# Nanobody variants against a bacterial DUSAM domain-containing protein

The target was a DUSAM domain-containing protein from Bacteria.

Target sequence: MNPPDWSPLLDLARHVLREDAPLTLSDDVRALLLQTAAEVAVSDAASALQTDAGALALLRECARRITDGSNRLTDALHRMWKLQRQGDWDGARQEMRDVLAVEVVPFYRDLATEQLDGMNEDP

Starting nanobody, numbered sequentially along the chain: EVQLVESGGGLVQPGGSLRLSCAASGFAFLFYLMSWVRQAPGKGLEWIGVIFPYGDAEYNPSLKSLVTISRDNSKNTLYLQMNSLRAEDTATYYCARVKLAAGGPGVDGLDIWGQGTTVTVSS

All structures and binding outcomes here were predicted by computation, and none was measured in an assay.

## Contacts across the three binding loops

Candidate 1 carried F27K and G103M. Binder F27 had grazed target M1 and P3, and G103 had grazed target W81. Predicted binding fell below that of the parent sequence, here the starting design. No reliable pose emerged, so the contacts offered no explanation.

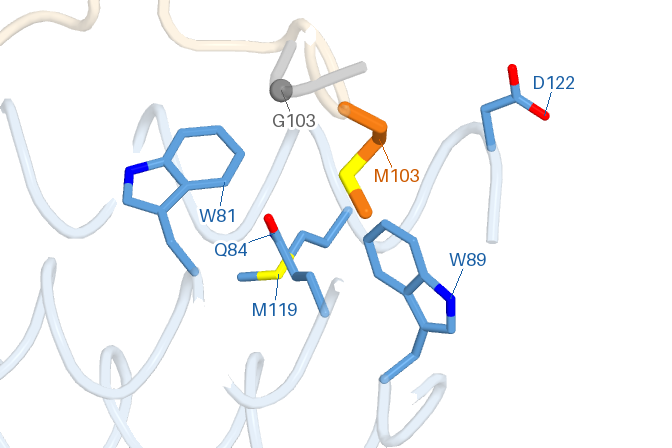
G103M laid onto the parent's pose near target W81, Q84 and W89, with the old side chain gray, the new one orange and target residues blue. Only one of the repeated predictions is pictured each time, with dashes for its possible hydrogen bonds; the text follows the consensus of the predictions, so the two can differ.

Candidate 2 combined L30V and F52H. Binder L30 had rested against target T74, and F52 against target W81. The predicted outcome was a loss of affinity. The variant could not be placed with confidence, though both replacements offered less hydrophobic surface, which may have mattered.

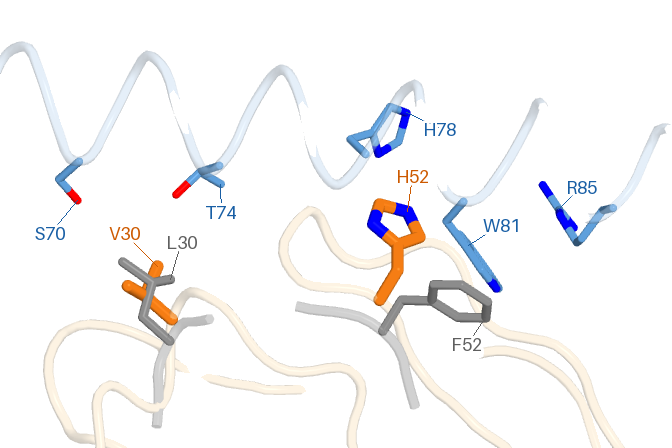
F52H and L30V with target T74, H78 and W81.

Candidate 3 paired A28F with L100R. Binder A28 had touched target F107, while L100 lay along target E114 and Q115. The variant was expected to lose a great deal of affinity. Its pose was uncertain, leaving crowding at position 28 and a poorly accommodated arginine as untested explanations.

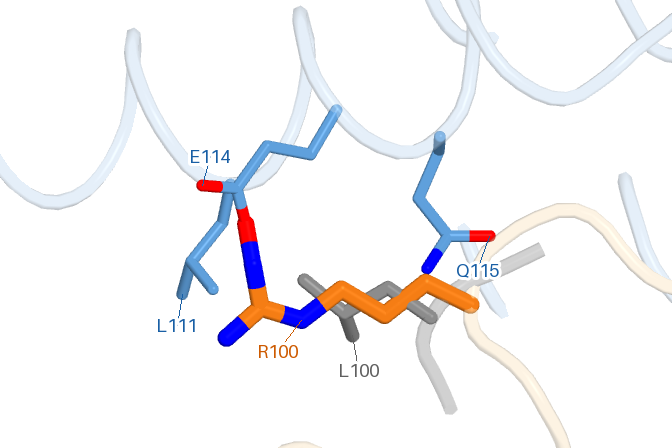
L100R with target L111, E114 and Q115.

Candidate 4 introduced P53Y and L100P. Binder P53 had made no lasting contact, and L100 had leaned on target E114 and Q115. Modelled recognition of the target improved greatly, and this became the parent sequence. Y53 packed against target T74, L77 and H78, while P100 touched target Q115 and made a backbone hydrogen bond to Q84. Binder Y32 also gained a hydrogen bond to target E114. The new tyrosine may have filled vacant space and the proline stiffened CDR3, but their contributions were not separated.

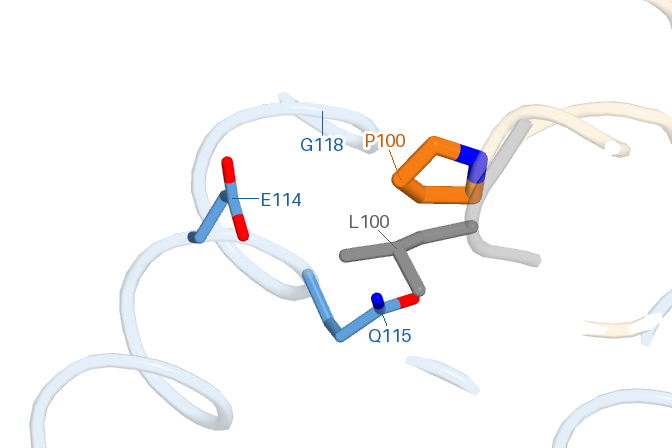
L100P with target E114, Q115 and G118, the old binder laid onto the new pose.

## CDR1 and its neighbours in CDR2

Candidate 5 carried F31V and Y32F. Binder F31 had nestled among target S70, L73, T74, L77, Y108 and L111, and Y32 had hydrogen-bonded to target E114. The nanobody was now predicted to bind far less readily. No dependable pose was obtained. Valine probably underfilled the largely hydrophobic pocket, and phenylalanine lacked the hydroxyl for the hydrogen bond.

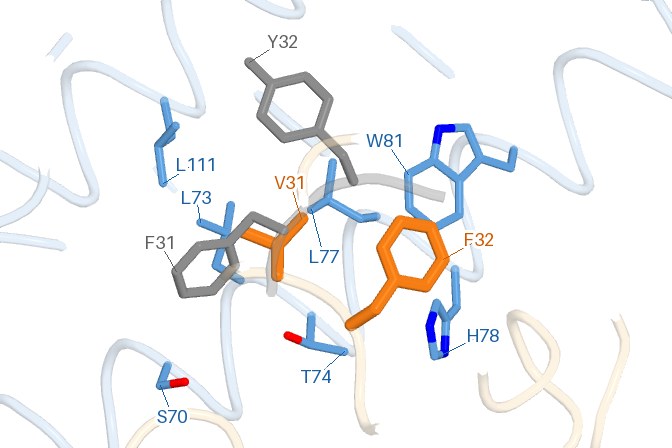
F31V and Y32F with target S70, L73, L77 and L111.

Candidate 6 combined F31R and E58Q. Binder F31 had occupied that same pocket, and E58 had formed a salt bridge with target R85. Computed binding showed a large loss relative to the parent sequence. In a shifted pose, R31 lay against target P3, F107 and L111 and paired with E114, while Q58 touched target H78. The new salt bridge apparently could not make up for the lost aromatic packing and the broken pairing with R85.

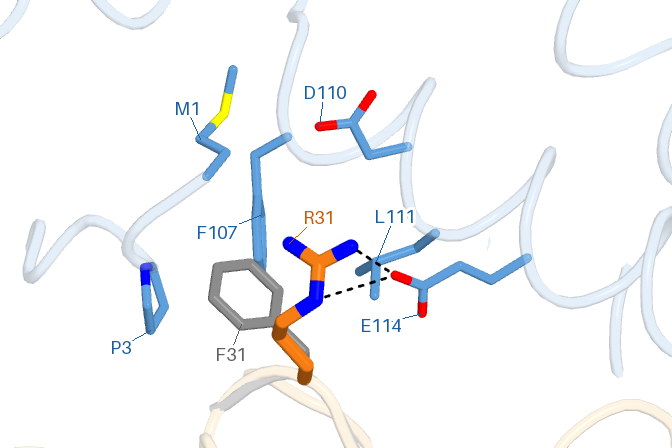
F31R with target P3, F107, L111 and E114, the old binder laid onto the new pose.

Candidate 7 paired L33W with Y53L. Binder L33 had touched target W81, and Y53 had covered target T74, L77 and H78. The prediction was lower affinity. W33 still met W81, but L53 no longer reached H78. Contacts also changed in CDR3, where P100 lost its backbone bond to target Q84. Reduced coverage at position 53 or rearrangement around the bulky tryptophan could have been responsible.

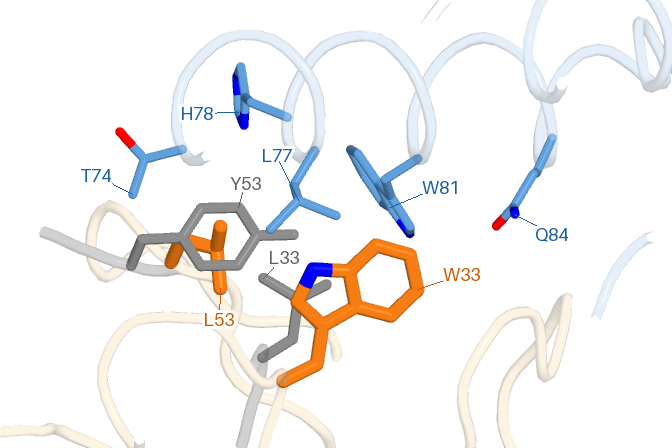
Y53L and L33W with target T74, L77, H78 and W81.

## The surfaces around target W81 and Q115

Candidate 8 introduced F52G and A101G. Binder F52 had packed against target H78 and W81, and A101 against target W89. The variant was expected to gain substantial affinity, and both mutations were carried into the parent sequence. G52 only brushed W81, but binder V50 and Y53 now packed against it, and G101 made a backbone hydrogen bond to target Q115. Some packing on target T74 and H78 was given up. Removing side chains may have let the loops settle more closely, though neither mutation was tested alone.

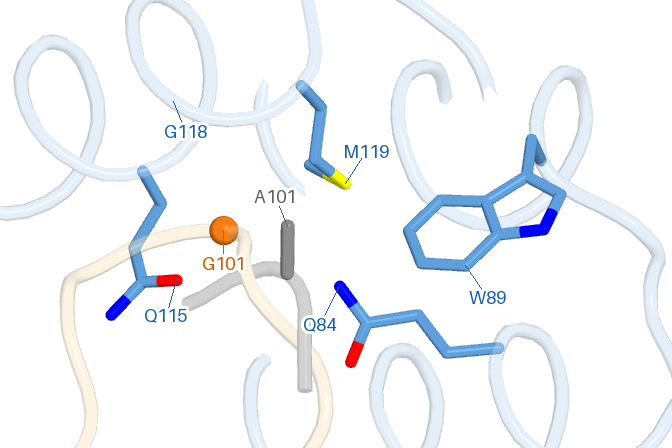
A101G with target Q84, W89, Q115 and G118.

Candidate 9 carried F27Y and Y54L. Binder F27 had skimmed target P3, while Y54 had packed against target T74, D75 and H78 and hydrogen-bonded to D75. Modelled recognition was about equal to that of the parent sequence, which was kept. Y27 stayed peripheral, L54 retained only H78, and binder D56 lost its contacts with target W81 and R85. New packing on those two residues by binder E58 and P105 may have compensated, or the lost interactions were worth little.

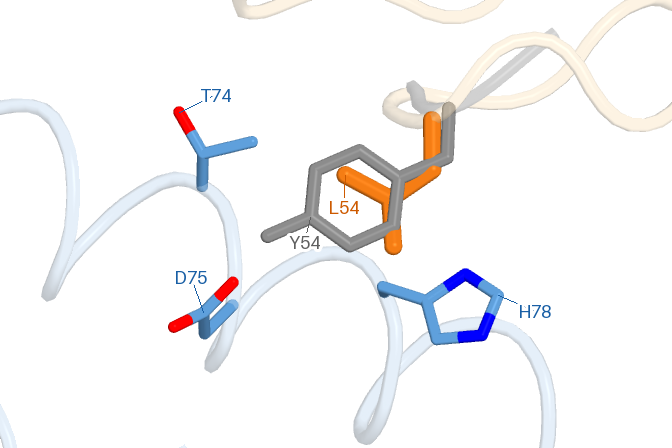
Y54L with target T74, D75 and H78.

Candidate 10 combined Y32W and G101L. Binder Y32 had touched target L111 and hydrogen-bonded to E114, and G101 had made its backbone bond to target Q115. The nanobody was predicted to bind much less readily. The pose moved, leaving W32 without a stable contact and L101 scarcely reaching Q115. Both hydrogen bonds were gone, suggesting that one or both larger side chains did not fit.

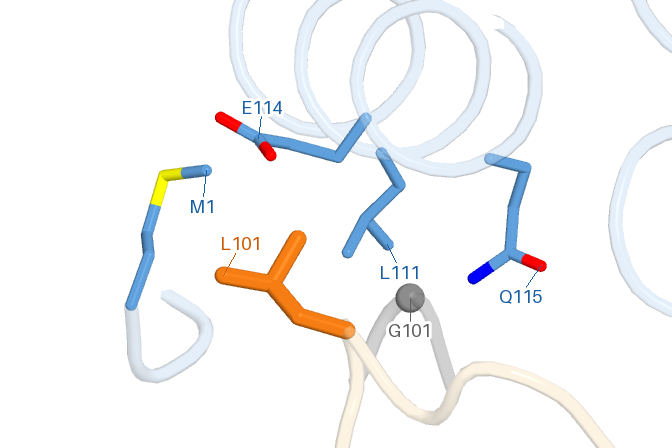
G101L with target L111, E114 and Q115, the old binder laid onto the new pose.

Candidate 11 paired Y53P with G101V. Binder Y53 had lain against target L77 and W81, and G101 had bonded to target Q115. Computed binding fell far below that of the parent sequence. P53 only grazed target T74 and L77, and V101 only grazed target W89 and G118. Binder G103 also lost its backbone bond to target W81. Removing the aromatic ring and placing a branched side chain in CDR3 could each have loosened the interface.

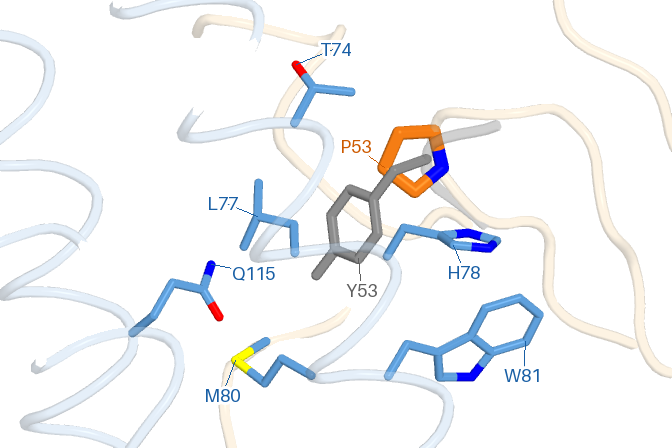
Y53P with target T74, L77 and W81.

Candidate 12 introduced Y54K and E58D. Binder Y54 had contacted target T74, D75 and H78, whereas E58 had only brushed target W81 and R85. The predicted outcome was essentially unchanged affinity, and the parent sequence stayed. K54 preserved the packing and formed a salt bridge with D75, while D58 touched W81 and paired with R85. These charge pairs may have added little because they had to compete with water.

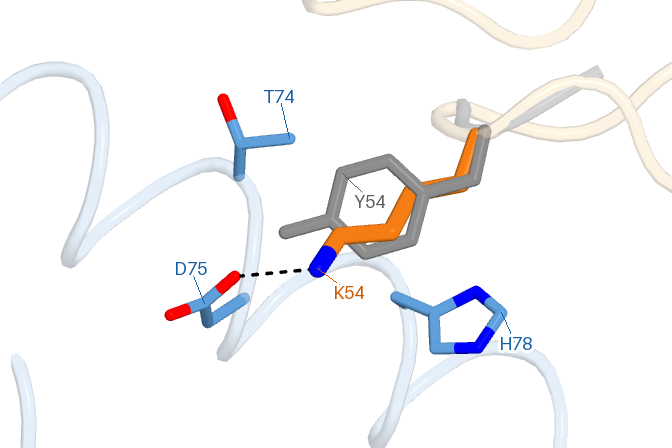
Y54K with target T74, D75 and H78.

## CDR3 near target E114, and the CDR2 face

Candidate 13 carried G52F and P100L, restoring two starting residues. Binder G52 had lightly touched target W81, and P100 had packed against target E114 and Q115. The variant was expected to lose much of its affinity. F52 packed against W81 and L100 kept the proline's partners, but binder Y32 lost its hold on target L111 and E114. The cost may therefore have come from disturbing neighbouring residues.

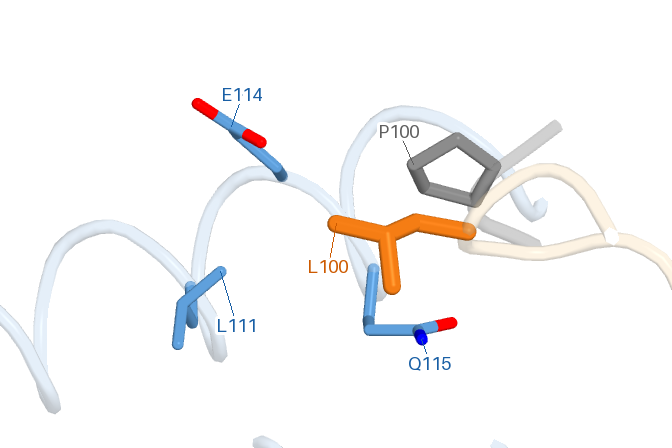
P100L with target L111, E114 and Q115.

Candidate 14 combined P100L and G101T. Binder P100 had rested on target E114 and Q115, with G101 bonded to Q115. Modelled recognition was far poorer than in the parent sequence. T101 kept the backbone bond, but the pose changed and L100 moved onto target F107 and L111. Binder Y32 again lost its contacts. The bond to Q115 was evidently not enough, and the shape of the loop probably mattered too.

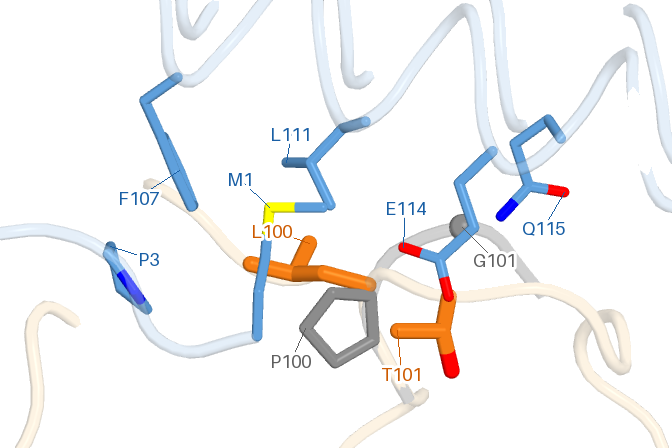
G101T and P100L with target F107, L111, E114 and Q115, the old binder laid onto the new pose.

Candidate 15 paired V50T with Y54E. Binder V50 had touched target W81, and Y54 had engaged target T74, D75 and H78. The nanobody was predicted to bind about as before, and neither mutation was kept. T50, similar in shape to valine, still met W81. E54 touched H78 and sat near the like-charged D75. Tolerance of this repulsion suggested that position 54 contributed little.

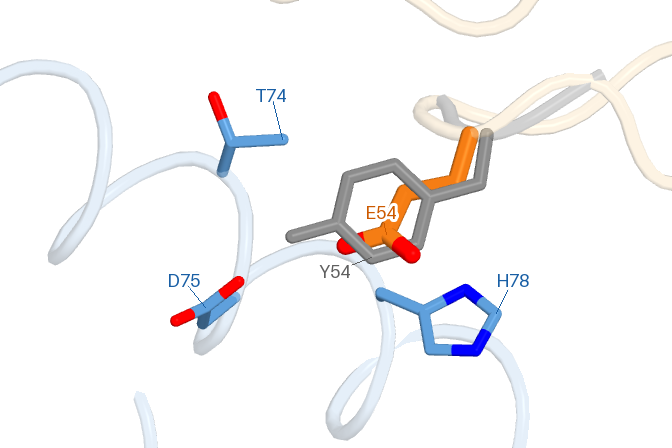
Y54E with target T74, D75 and H78.

Candidate 16 introduced D56W and P100H. Binder D56 had packed against target W81 and formed a salt bridge with R85, while P100 had met target E114 and Q115. Computed binding dropped sharply relative to the parent sequence. W56 spread across target T74, L77, H78 and W81, hydrogen-bonding to T74, and H100 hydrogen-bonded to E114. However, the pose shifted and binder F31 lost target S70 and L73. That displacement and the missing salt bridge probably outweighed the new contacts.

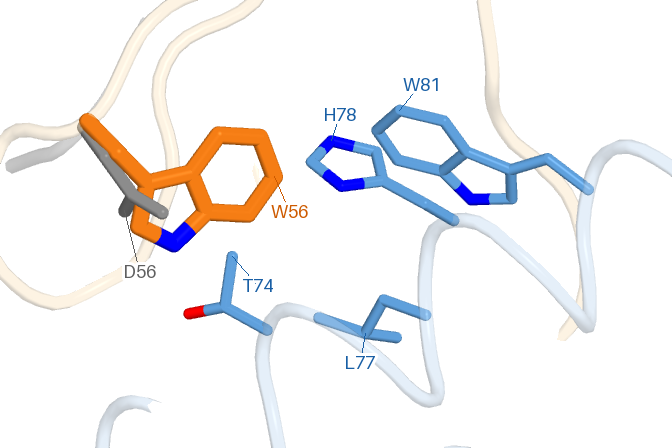
D56W with target T74, L77, H78 and W81, the old binder laid onto the new pose.

Candidate 17 carried Y32F and E58K. Binder Y32 had touched target L111 and bonded to E114, and E58 had sat at the fringe of target W81 and R85. The prediction was a large loss of affinity. No trustworthy pose resulted. The missing hydroxyl and repulsion between the lysine and R85 were both plausible causes.

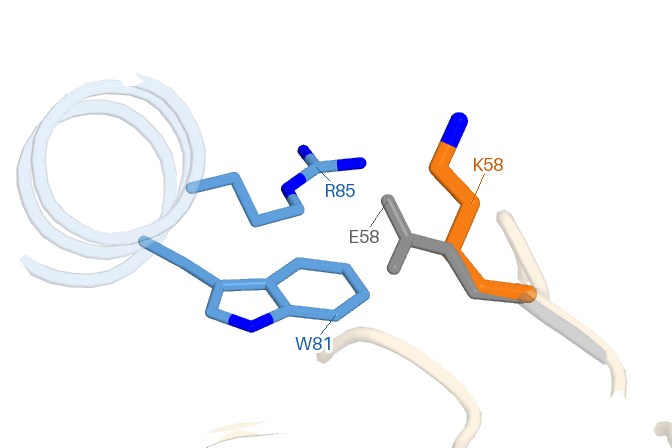
E58K laid onto the parent's pose near target W81 and R85.

## The whole interface

The best design overall was candidate 8, carrying F52G, P53Y, L100P and A101G. It was predicted to bind far better than the starting nanobody, and its interface was modelled with confidence.

Final sequence: EVQLVESGGGLVQPGGSLRLSCAASGFAFLFYLMSWVRQAPGKGLEWIGVIGYYGDAEYNPSLKSLVTISRDNSKNTLYLQMNSLRAEDTATYYCARVKPGAGGPGVDGLDIWGQGTTVTVSS

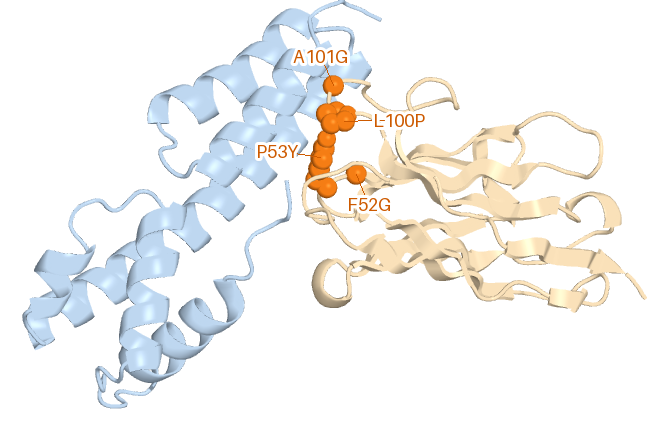
The final complex, with the target pale blue, the binder pale orange and the side chains that differ from the start as orange spheres.

In CDR1, the predictions favored an aromatic F31 in the pocket lined by target L73, L77, Y108 and L111, and a tyrosine at 32 to hydrogen-bond with target E114. In CDR2, they favored glycine at 52 beside an aromatic Y53. Binder L33, V50, Y53 and D56 then surrounded target W81, with the acidic D56 also pairing with target R85. In CDR3, they favored the compact P100 and G101 against target E114 and Q115.

Binder position 54 accepted hydrophobic, basic and acidic side chains, and position 50 accepted threonine. The predictions argued against removing the rings at binder positions 31 and 53, replacing Y32, or adding bulk at 52, 100 or 101, even where new contacts appeared. Because the mutations came in pairs, these preferences for single positions remained inferences.